# Shaping an antibody Fv against a CBS-domain protein

Our target was a signal transduction protein with CBS domains from Pseudomonadota, possibly just one domain of it: MSKPAVSELILHRSPIVMRDTATVLEACKIMQKHRIGAIIVVDEEKRPVGIFTGRDAVNRVLAKGLDGRRTLLSAVMTAKPDCVSPDWVTLDALRQMSDCGYRHLPVVKDGKIVGLVSRGDFRLMDQVRLDEETGYWERI

Our starting binder was an antibody Fv, with heavy and light variable domains: VH: EVQLVESGGGLVQPGGSLRLSCAASGFSNSVGDYHWVRQAPGKGLEWVASISLQDGNTYYADSVKGRFTISADTSKNTAYLQMNSLRAEDTAVYYCARDGFTGSLEYWGQGTLVTVSS VL: DIQMTQSPSSLSASVGDRVTITCRASQSITSRLAWYQQKPGKAPKLLIYSATSLQSGVPSRFSGSRSGTDFTLTISSLQPEDFATYYCQQYRREPYTFGQGTKVEIK

Predicted starting complex, target first:
């Protein structure tokens, strides 16, 4: 039985990147426009430095009363996020997301971002198998 | 390309002080943490301290709390470890390291030897 | 603090052998586990990050696995350059503790 790899999930899509000096409002507009839940944050040399998600906008910006027009991504992003590689079996990546409560995981190869998976990228069968193992459900 | 160079090691008496430096090149000021990791002769690795460049927070192993202070000067791309009240058990090679995007210690210096002996 | 219990403390093996080193965390660290190789007189070198992900430039004979809080580094076919000391490290939460190390020796 072949074990599908994360590389199959990321084949058709590059993650959207934004500078660490971009504002939360700018990031939220990009996420709304492209119907995505996460942005990869980069520095001035375009090296990845973090991830910023819609959940972060709720928990770290709105819930804290911060002004999204003035709050920089560097202040509220997740630095050093959990990551997977393209060679991971898809079920293992989904297991990682379940363990940590994440909806998004960066995909890294050779220290570089090569993709971004979301929980919705996984096949129904992978999600059913994980539910059988753990009883875990993604929170809305 | 990316380099970390430690300096400031040497021989010091118990109770003395020493300041280690870690000069970094090829790193962004807004990315990663500096870490100090030490290794006593014939022993394993021991994490000592870190400083976050994102928020400036510092963290220490219990074995050095109150005696060591980590700091960073982002304008010089350099981290420091101020070591006070040195003891014989502080004798070790001290490595500077920086984490990468994943949080693991991807970059290491060559180490600098600190010997605490009367 | 999170304790990392690494075993064995040393082992002897021949070129071509399959070598397995284990590391157990005292509490959940998710997949925030790294493996390092260190040769005498040199700085540690990152082999594996995120428990199972191979660092750039590391040969594919190295692999990592995770089962709960138990982590394994495997060298599928030991080469002469693999005789070294290996360390696990958790980076979930400060202090970022290392395992005690495993010395892999020729014999």
């Amino acid at each position: 039985m072949s074990k599908p790899a994360v590389s199959e999930l990321i084949l058709h899509r590059s993650p959207i990147v934004m500078r660490d000096t971009a504002t939360v409002l700018e990031a939220c507009k990009i996420m709304q426009k492209h119907r995505i839940g996460a942005i990869i944050v980069v520095d001035e040399e375009k090296r990845p430095v973090g991830i910023f998600t819609g959940r972060d906008a709720v928990n770290r910006v709105l819930a804290k009363g911060l002004d999204g027009r003035r709050t920089l991504l560097s202040a509220v992003m997740t630095a050093k996020p959990d990551c997977v590689s393209p060679d991971w079996v898809t079920l293992d990546a989904l297991r990682q997301m379940s363990d940590c409560g994440y909806r998004h995981l960066p995909v890294v190869k050779d220290g570089k971002i090569v993709g971004l998976v979301s929980r919705g990228d996984f096949r129904l069968m992978d999600q059913v198998r994980l539910d059988e193992e753990t009883g875990y459900w993604e929170r809305i | 390309e990316v380099q970390l160079v430690e300096s400031g090691g040497g021989l010091v008496q118990p109770g003395g002080s020493l300041r280690l430096s870690c000069a970094a090149s090829g790193f962004s000021n807004s990315v990663g943490d500096y870490h100090w990791v030490r290794q006593a002769p014939g022993k394993g690795l021991e994490w000592v301290a870190s400083i976050s460049l994102q928020d400036g927070n510092t963290y220490y192993a219990d074995s050095v709390k109150g005696r060591f202070t980590i700091s960073a000067d982002t304008s010089k791309n350099t981290a420091y470890l101020q070591m006070n009240s040195l003891r014989a058990e502080d004798t070790a090679v001290y490595y500077c390291a920086r984490d990468g995007f994943t949080g693991s210690l991807e970059y290491w210096g060559q180490g600098t030897l600190v010997t605490v002996s009367s | 603090d999170i304790q990392m219990t690494q075993s064995p403390s040393s082992l002897s093996a021949s070129v071509g052998d399959r070598v397995t080193i284990t590391c157990r965390a005292s509490q959940s660290i998710t997949s925030r586990l790294a493996w390092y190789q260190q040769k005498p007189g040199k700085a540690p070198k990152l082999l594996i990050y995120s428990a199972t992900s191979l660092q750039s430039g590391v040969p594919s004979r190295f692999s990592g696995s995770r089962s709960g809080t138990d982590f394994t580094l495997t060298i599928s076919s030991l080469q002469p350059e693999d005789f070294a000391t290996y360390y696990c490290q958790q980076y979930r939460r400060e202090p970022y503790t290392f395992g005690q190390g495993t010395k892999v020796e020729i014999k």

Let's begin with the site, numbering residues sequentially along each chain rather than by an antibody scheme. The target offered a largely nonpolar patch made of Pro48, Val49, Gly50, Pro81, Cys83, Pro106 and Ile113, and heavy Phe101 of CDR-H3 lay against it. Two charges sat nearby: the target's Lys80 formed salt bridges with heavy Asp33 and Asp99, and its Asp82 formed one with light Arg32.

No experiment backs what follows, since both the structures and the binding outcomes were computed. Each design was built on, and compared with, the best one so far, which I'll call the baseline.

## CDR-H1 and the rim of the site

Design 1 made the swap heavy G32F and was predicted to bind more tightly than the start, so it became the baseline. Glycine had made no lasting contact, whereas the phenylalanine ring rested on the target's Val49, Ala79 and Lys80. Lysine has a long hydrocarbon stem, so the ring probably covered nonpolar surface that had gone unused. Nearby, heavy Ser28 gained a hydrogen bond to the target's Arg47, and heavy Asn29 settled against Val49.

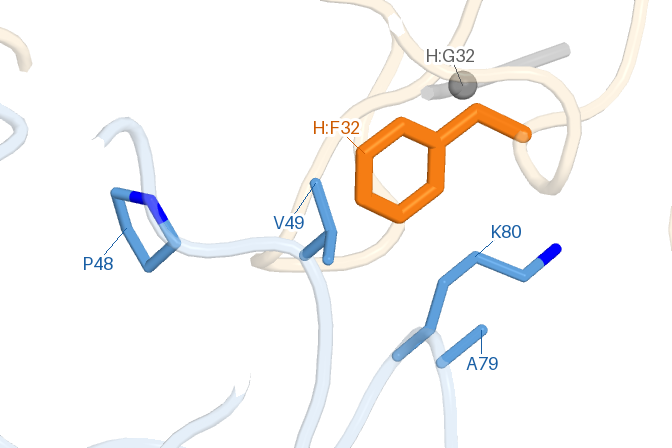
Heavy G32F beside the target's Pro48, Val49, Ala79 and Lys80, with the old side chain gray, the new one orange and target residues blue. Each close-up shows one of several predicted models, with close polar atoms joined by dashes; the text goes by what most predictions agree on, which may be fewer bonds.

Design 2, light S53L, left predicted binding about the same and was not kept. In CDR-L2, serine had only grazed the target's Ser85 and Trp88, while leucine lay against Cys83, Val84 and Ser85. But heavy Phe101 lost touch with the target's Val108, and light Ser56 with Asp110, so the gains and losses may have cancelled.

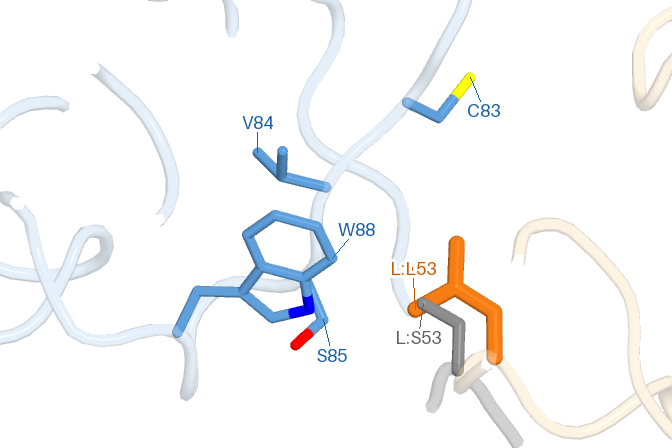
Light S53L with the target's Cys83, Val84, Ser85 and Trp88.

With heavy F27Y, design 3 was expected to bind much as the baseline did, and we left it behind. Phenylalanine had brushed the target's Arg47, and tyrosine leaned on it more fully. Aromatic rings often pair well with arginine, but this contact seemed to add little.

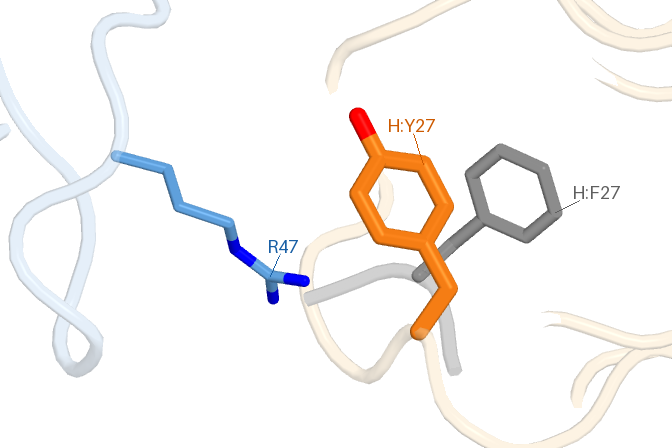
Heavy F27Y next to the target's Arg47.

## The central patch and its neighbours

Design 4 carried heavy G103K and was predicted to bind far more weakly. This CDR-H3 glycine had sat just within reach of the target's Lys80. With lysine there, the complex could not be modelled reliably, so we had no new contacts to read. A long, positive side chain may have crowded or repelled Lys80, or the loop may have needed glycine's flexibility.

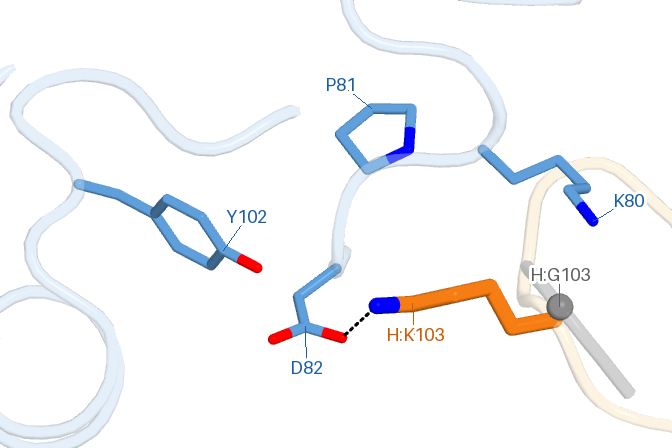
Heavy G103K near the target's Lys80, Pro81, Asp82 and Tyr102.

For design 5, light Y49G, predicted binding hardly moved, and the baseline stayed. This framework tyrosine had only skimmed the target's Val108, and glycine made no stable contact. Heavy Phe101 lost Val108 and light Ser56 lost Asp110, but light Thr30, Ser31 and Arg32 picked up contacts at the target's Asp82 and Cys83. Those may have compensated for the losses.

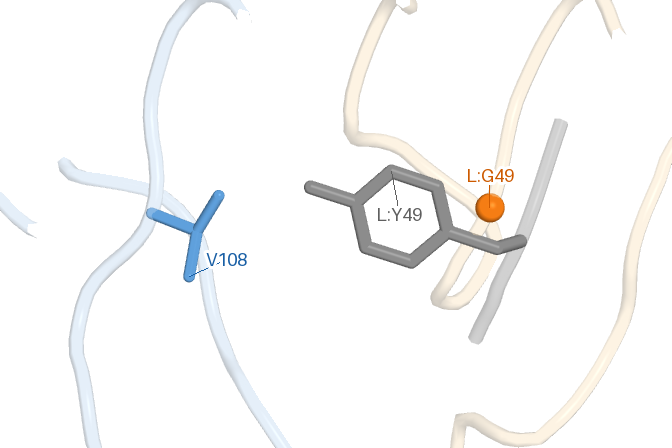
Light Y49G and the target's Val108.

Design 6 combined heavy F32L/F101N with light S31R/R32N, and the prediction was for much weaker binding. No dependable pose emerged, but consider what had been replaced. Both heavy-chain rings had covered nonpolar surface, light Ser31 had hydrogen-bonded to the target's Gln96, and light Arg32 had held Asp82 and the backbone of Lys80. Small, polar asparagine seemed a poor substitute for either a ring or a charge, though we could not blame any one swap.

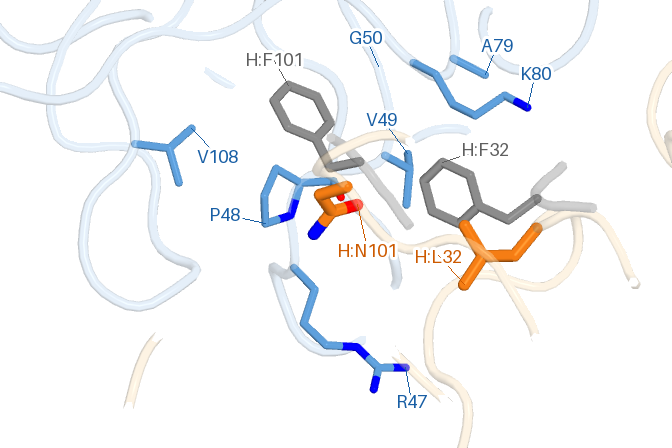
Heavy F101N/F32L, laid onto the earlier design's pose, with the target's Arg47, Pro48, Val49, Gly50, Ala79, Lys80 and Val108.

Design 7, heavy F32Y, was predicted to bind far more weakly than the baseline. Phenylalanine had fitted against the target's Val49, Ala79 and Lys80, yet adding a single hydroxyl left no trustworthy pose. Perhaps the ring's tip had no spare room, or the hydroxyl would have been buried without a partner. The same substitution had been harmless at heavy position 27, so the surroundings mattered.

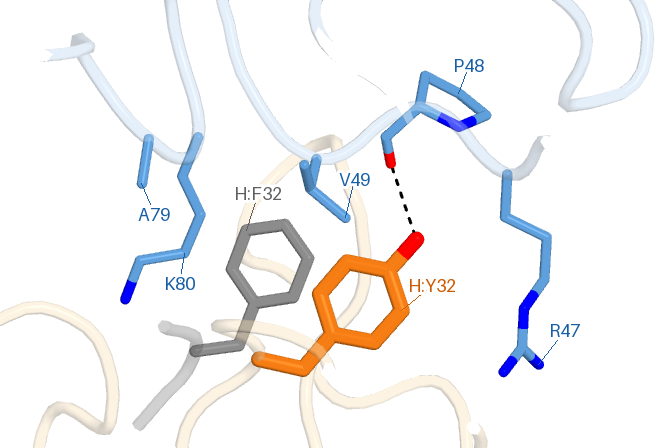
Heavy F32Y among the target's Arg47, Pro48, Val49, Ala79 and Lys80.

In design 8, heavy G26Q made no appreciable difference to predicted binding and was set aside. Glycine had been at the fringe of the target's Arg47, and glutamine found no steady partner. Elsewhere, light Arg32 packed against the target's Asp82 and light Tyr49 against Val108, without evident benefit.

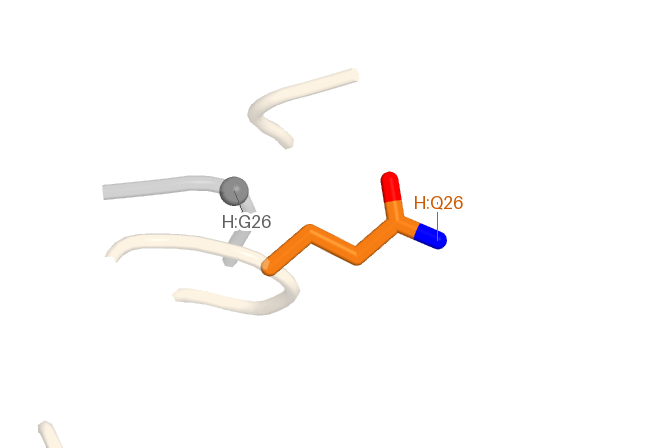
Heavy G26Q, with no target residue close enough to be drawn.

## Lys80 and the light-chain face

Design 9 introduced heavy D33S, was predicted to bind more tightly, and took over as the baseline. Aspartate's salt bridge to the target's Lys80 became a hydrogen bond from serine. Why would giving up a charge pair help? The contacts alone did not say. Heavy Asp99 also paired with that lysine, so a second carboxylate may have cost more in lost hydration and mutual repulsion than it returned.

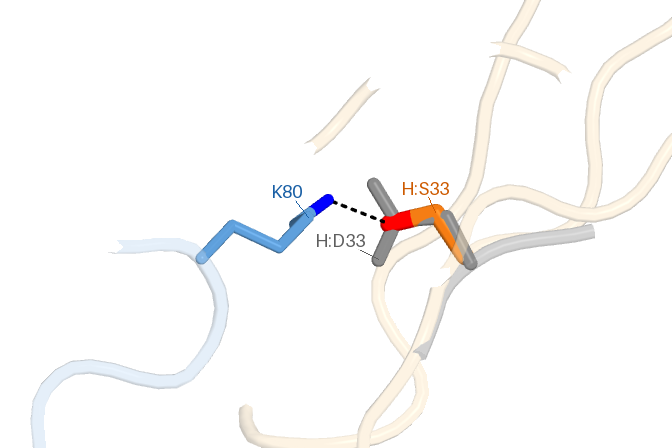
Heavy D33S facing the target's Lys80.

Much weaker binding was predicted for design 10, which joined heavy F101M to light T30Y/S50H/S53T. Methionine kept the target's Pro48, Pro81 and Ile113 but gave up Val49, Gly50, Cys83, Pro106 and Val108. Light Tyr30 added the target's Asp99 to the existing Cys100 contact, light His50 pressed on Cys83 where serine had only come close, and light Thr53 stayed at the edge of Trp88. Losing the broad ring was the likeliest cause, although no swap was tested alone.

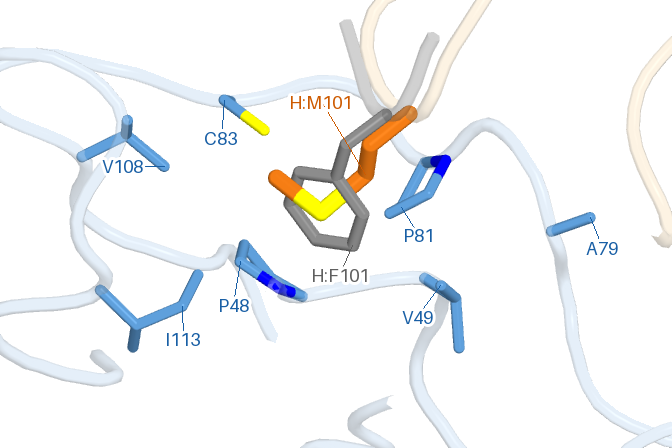
Heavy F101M with the target's Pro48, Val49, Ala79, Pro81, Cys83, Val108 and Ile113.

Design 11 brought together heavy N57D and light S31N/S50L/S53L. It was predicted to bind more tightly, and all four swaps went into the new baseline. Light Asn31 stayed against the target's Trp88 but traded serine's hydrogen bond to Gln96 for one to the backbone of Cys83. Where two serines had made glancing contacts, light Leu50 now rested on Cys83 and light Leu53 on Ser85 and Val108. Heavy position 57 had no consistent contact before or after.

The neighbours adjusted too. Light Arg32 and Tyr49 gained hydrogen bonds to the target's backbone at Pro81 and Gly111, respectively, and light Thr30 moved from Cys100 to Gln96. Meanwhile, heavy Phe101 lost Val108 and light Thr52 lost its bond to Trp88. Fuller packing and backbone bonds plausibly helped, but the credit belonged to the set; remember that S53L alone had been neutral on an earlier baseline.

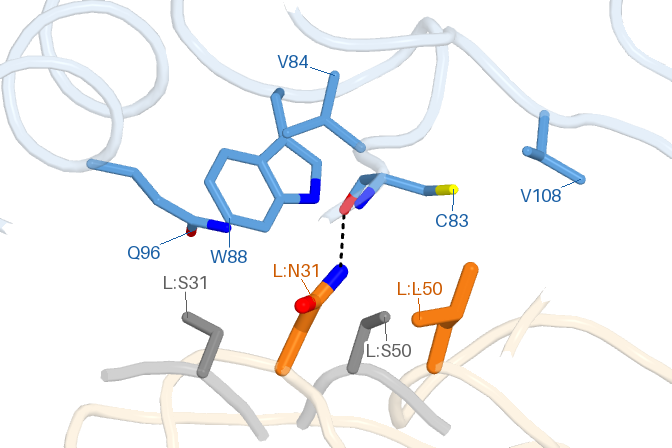
Light S31N/S50L against the target's Cys83, Val84, Trp88, Gln96 and Val108.

## Around Asp82 and Trp88

Design 12, heavy S33E/G100I/G103P with light R92Y, was predicted to bind far more weakly and yielded no reliable complex. In the baseline, heavy Ser33 and both glycines had bordered the target's Lys80, while light Arg92 had formed a salt bridge with Asp82. The swaps put charge and bulk beside the lysine, probably stiffened CDR-H3, and removed Arg92's charge. Any of these could have contributed.

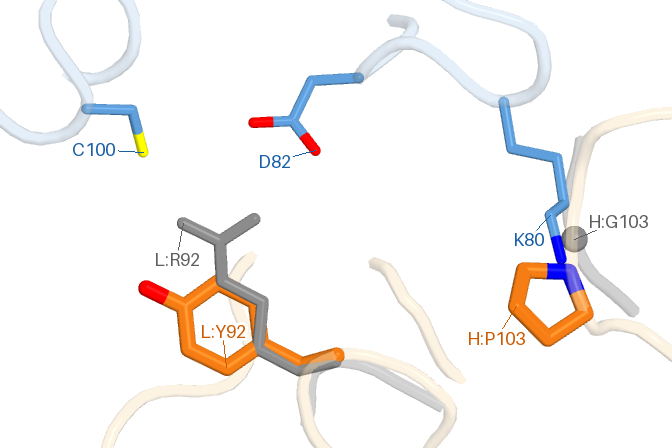
Light R92Y and heavy G103P, laid onto the earlier design's pose, with the target's Lys80, Asp82 and Cys100.

Design 13 changed only light R92I, and its predicted binding was weaker. Arginine had reached from CDR-L3 to the target's Asp82, whereas the shorter, uncharged isoleucine held on to nothing. This salt bridge therefore appeared to be worth having, even with light Arg32 engaging the same aspartate.

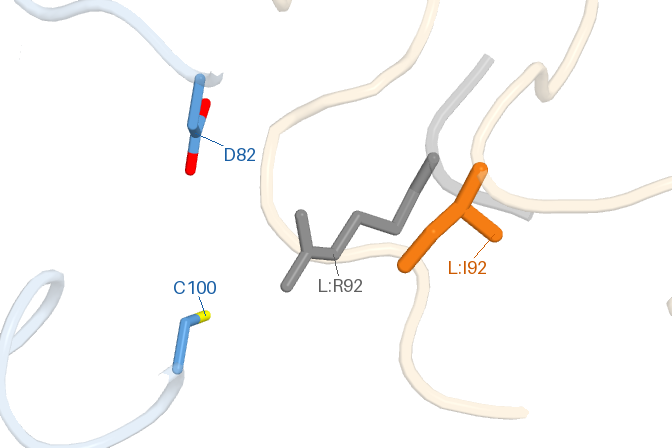
Light R92I near the target's Asp82 and Cys100.

Design 14 paired heavy S28W/S33D/Q54A with light N31F and was predicted to bind more weakly than the baseline. Heavy Trp28 lost serine's hydrogen bond to the target's Arg47, and heavy Ala54 lost glutamine's bonds to the backbone of Ser74 and Met77. Heavy Asp33 restored the Lys80 salt bridge. Light Phe31 lay on Trp88 and Gln96 but could not replace asparagine's bond to Cys83.

The pose also shifted. Light Leu50 and Leu53 gained contacts with the target's Asp82 and Cys83, while the new contacts that light Thr30, Arg32 and Tyr49 had made in design 11 disappeared. The extra packing apparently failed to repay the lost hydrogen bonds, though the swaps could not be separated.

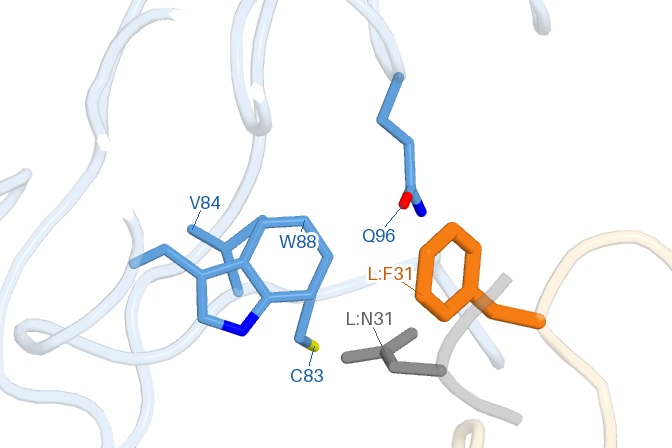
Light N31F with the target's Cys83, Val84, Trp88 and Gln96.

## The whole interface

The best design overall was design 11, carrying heavy G32F/D33S/N57D and light S31N/S50L/S53L. It was predicted to bind far more tightly than the start, with moderate confidence in the modelled interface.

Here is its sequence: VH: EVQLVESGGGLVQPGGSLRLSCAASGFSNSVFSYHWVRQAPGKGLEWVASISLQDGDTYYADSVKGRFTISADTSKNTAYLQMNSLRAEDTAVYYCARDGFTGSLEYWGQGTLVTVSS VL: DIQMTQSPSSLSASVGDRVTITCRASQSITNRLAWYQQKPGKAPKLLIYLATLLQSGVPSRFSGSRSGTDFTLTISSLQPEDFATYYCQQYRREPYTFGQGTKVEIK

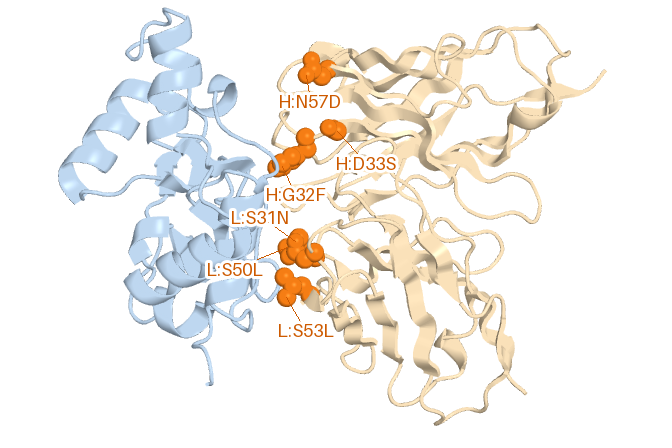
The final complex, with the target pale blue, the binder pale orange and side chains that differ from the start as orange spheres.

So what did this target want? The predictions favored phenylalanine at heavy 101 on the nonpolar patch, and another at heavy 32 over Val49, Ala79 and Lys80. At the target's Lys80 they favored heavy Asp99 accompanied by a small, neutral serine at heavy 33, and at Asp82, arginines at light 32 and 92. Light Asn31, Leu50 and Leu53 were favored as part of a set along the target's Cys83 to Trp88, while heavy Ser28 and Gln54 supplied outlying hydrogen bonds.

The predictions argued against tyrosine at heavy 32, lysine at heavy 103 and isoleucine at light 92. Less certainly, since the swaps came in groups, they argued against replacing heavy Phe101 or trading hydrogen-bonding side chains for nonpolar ones.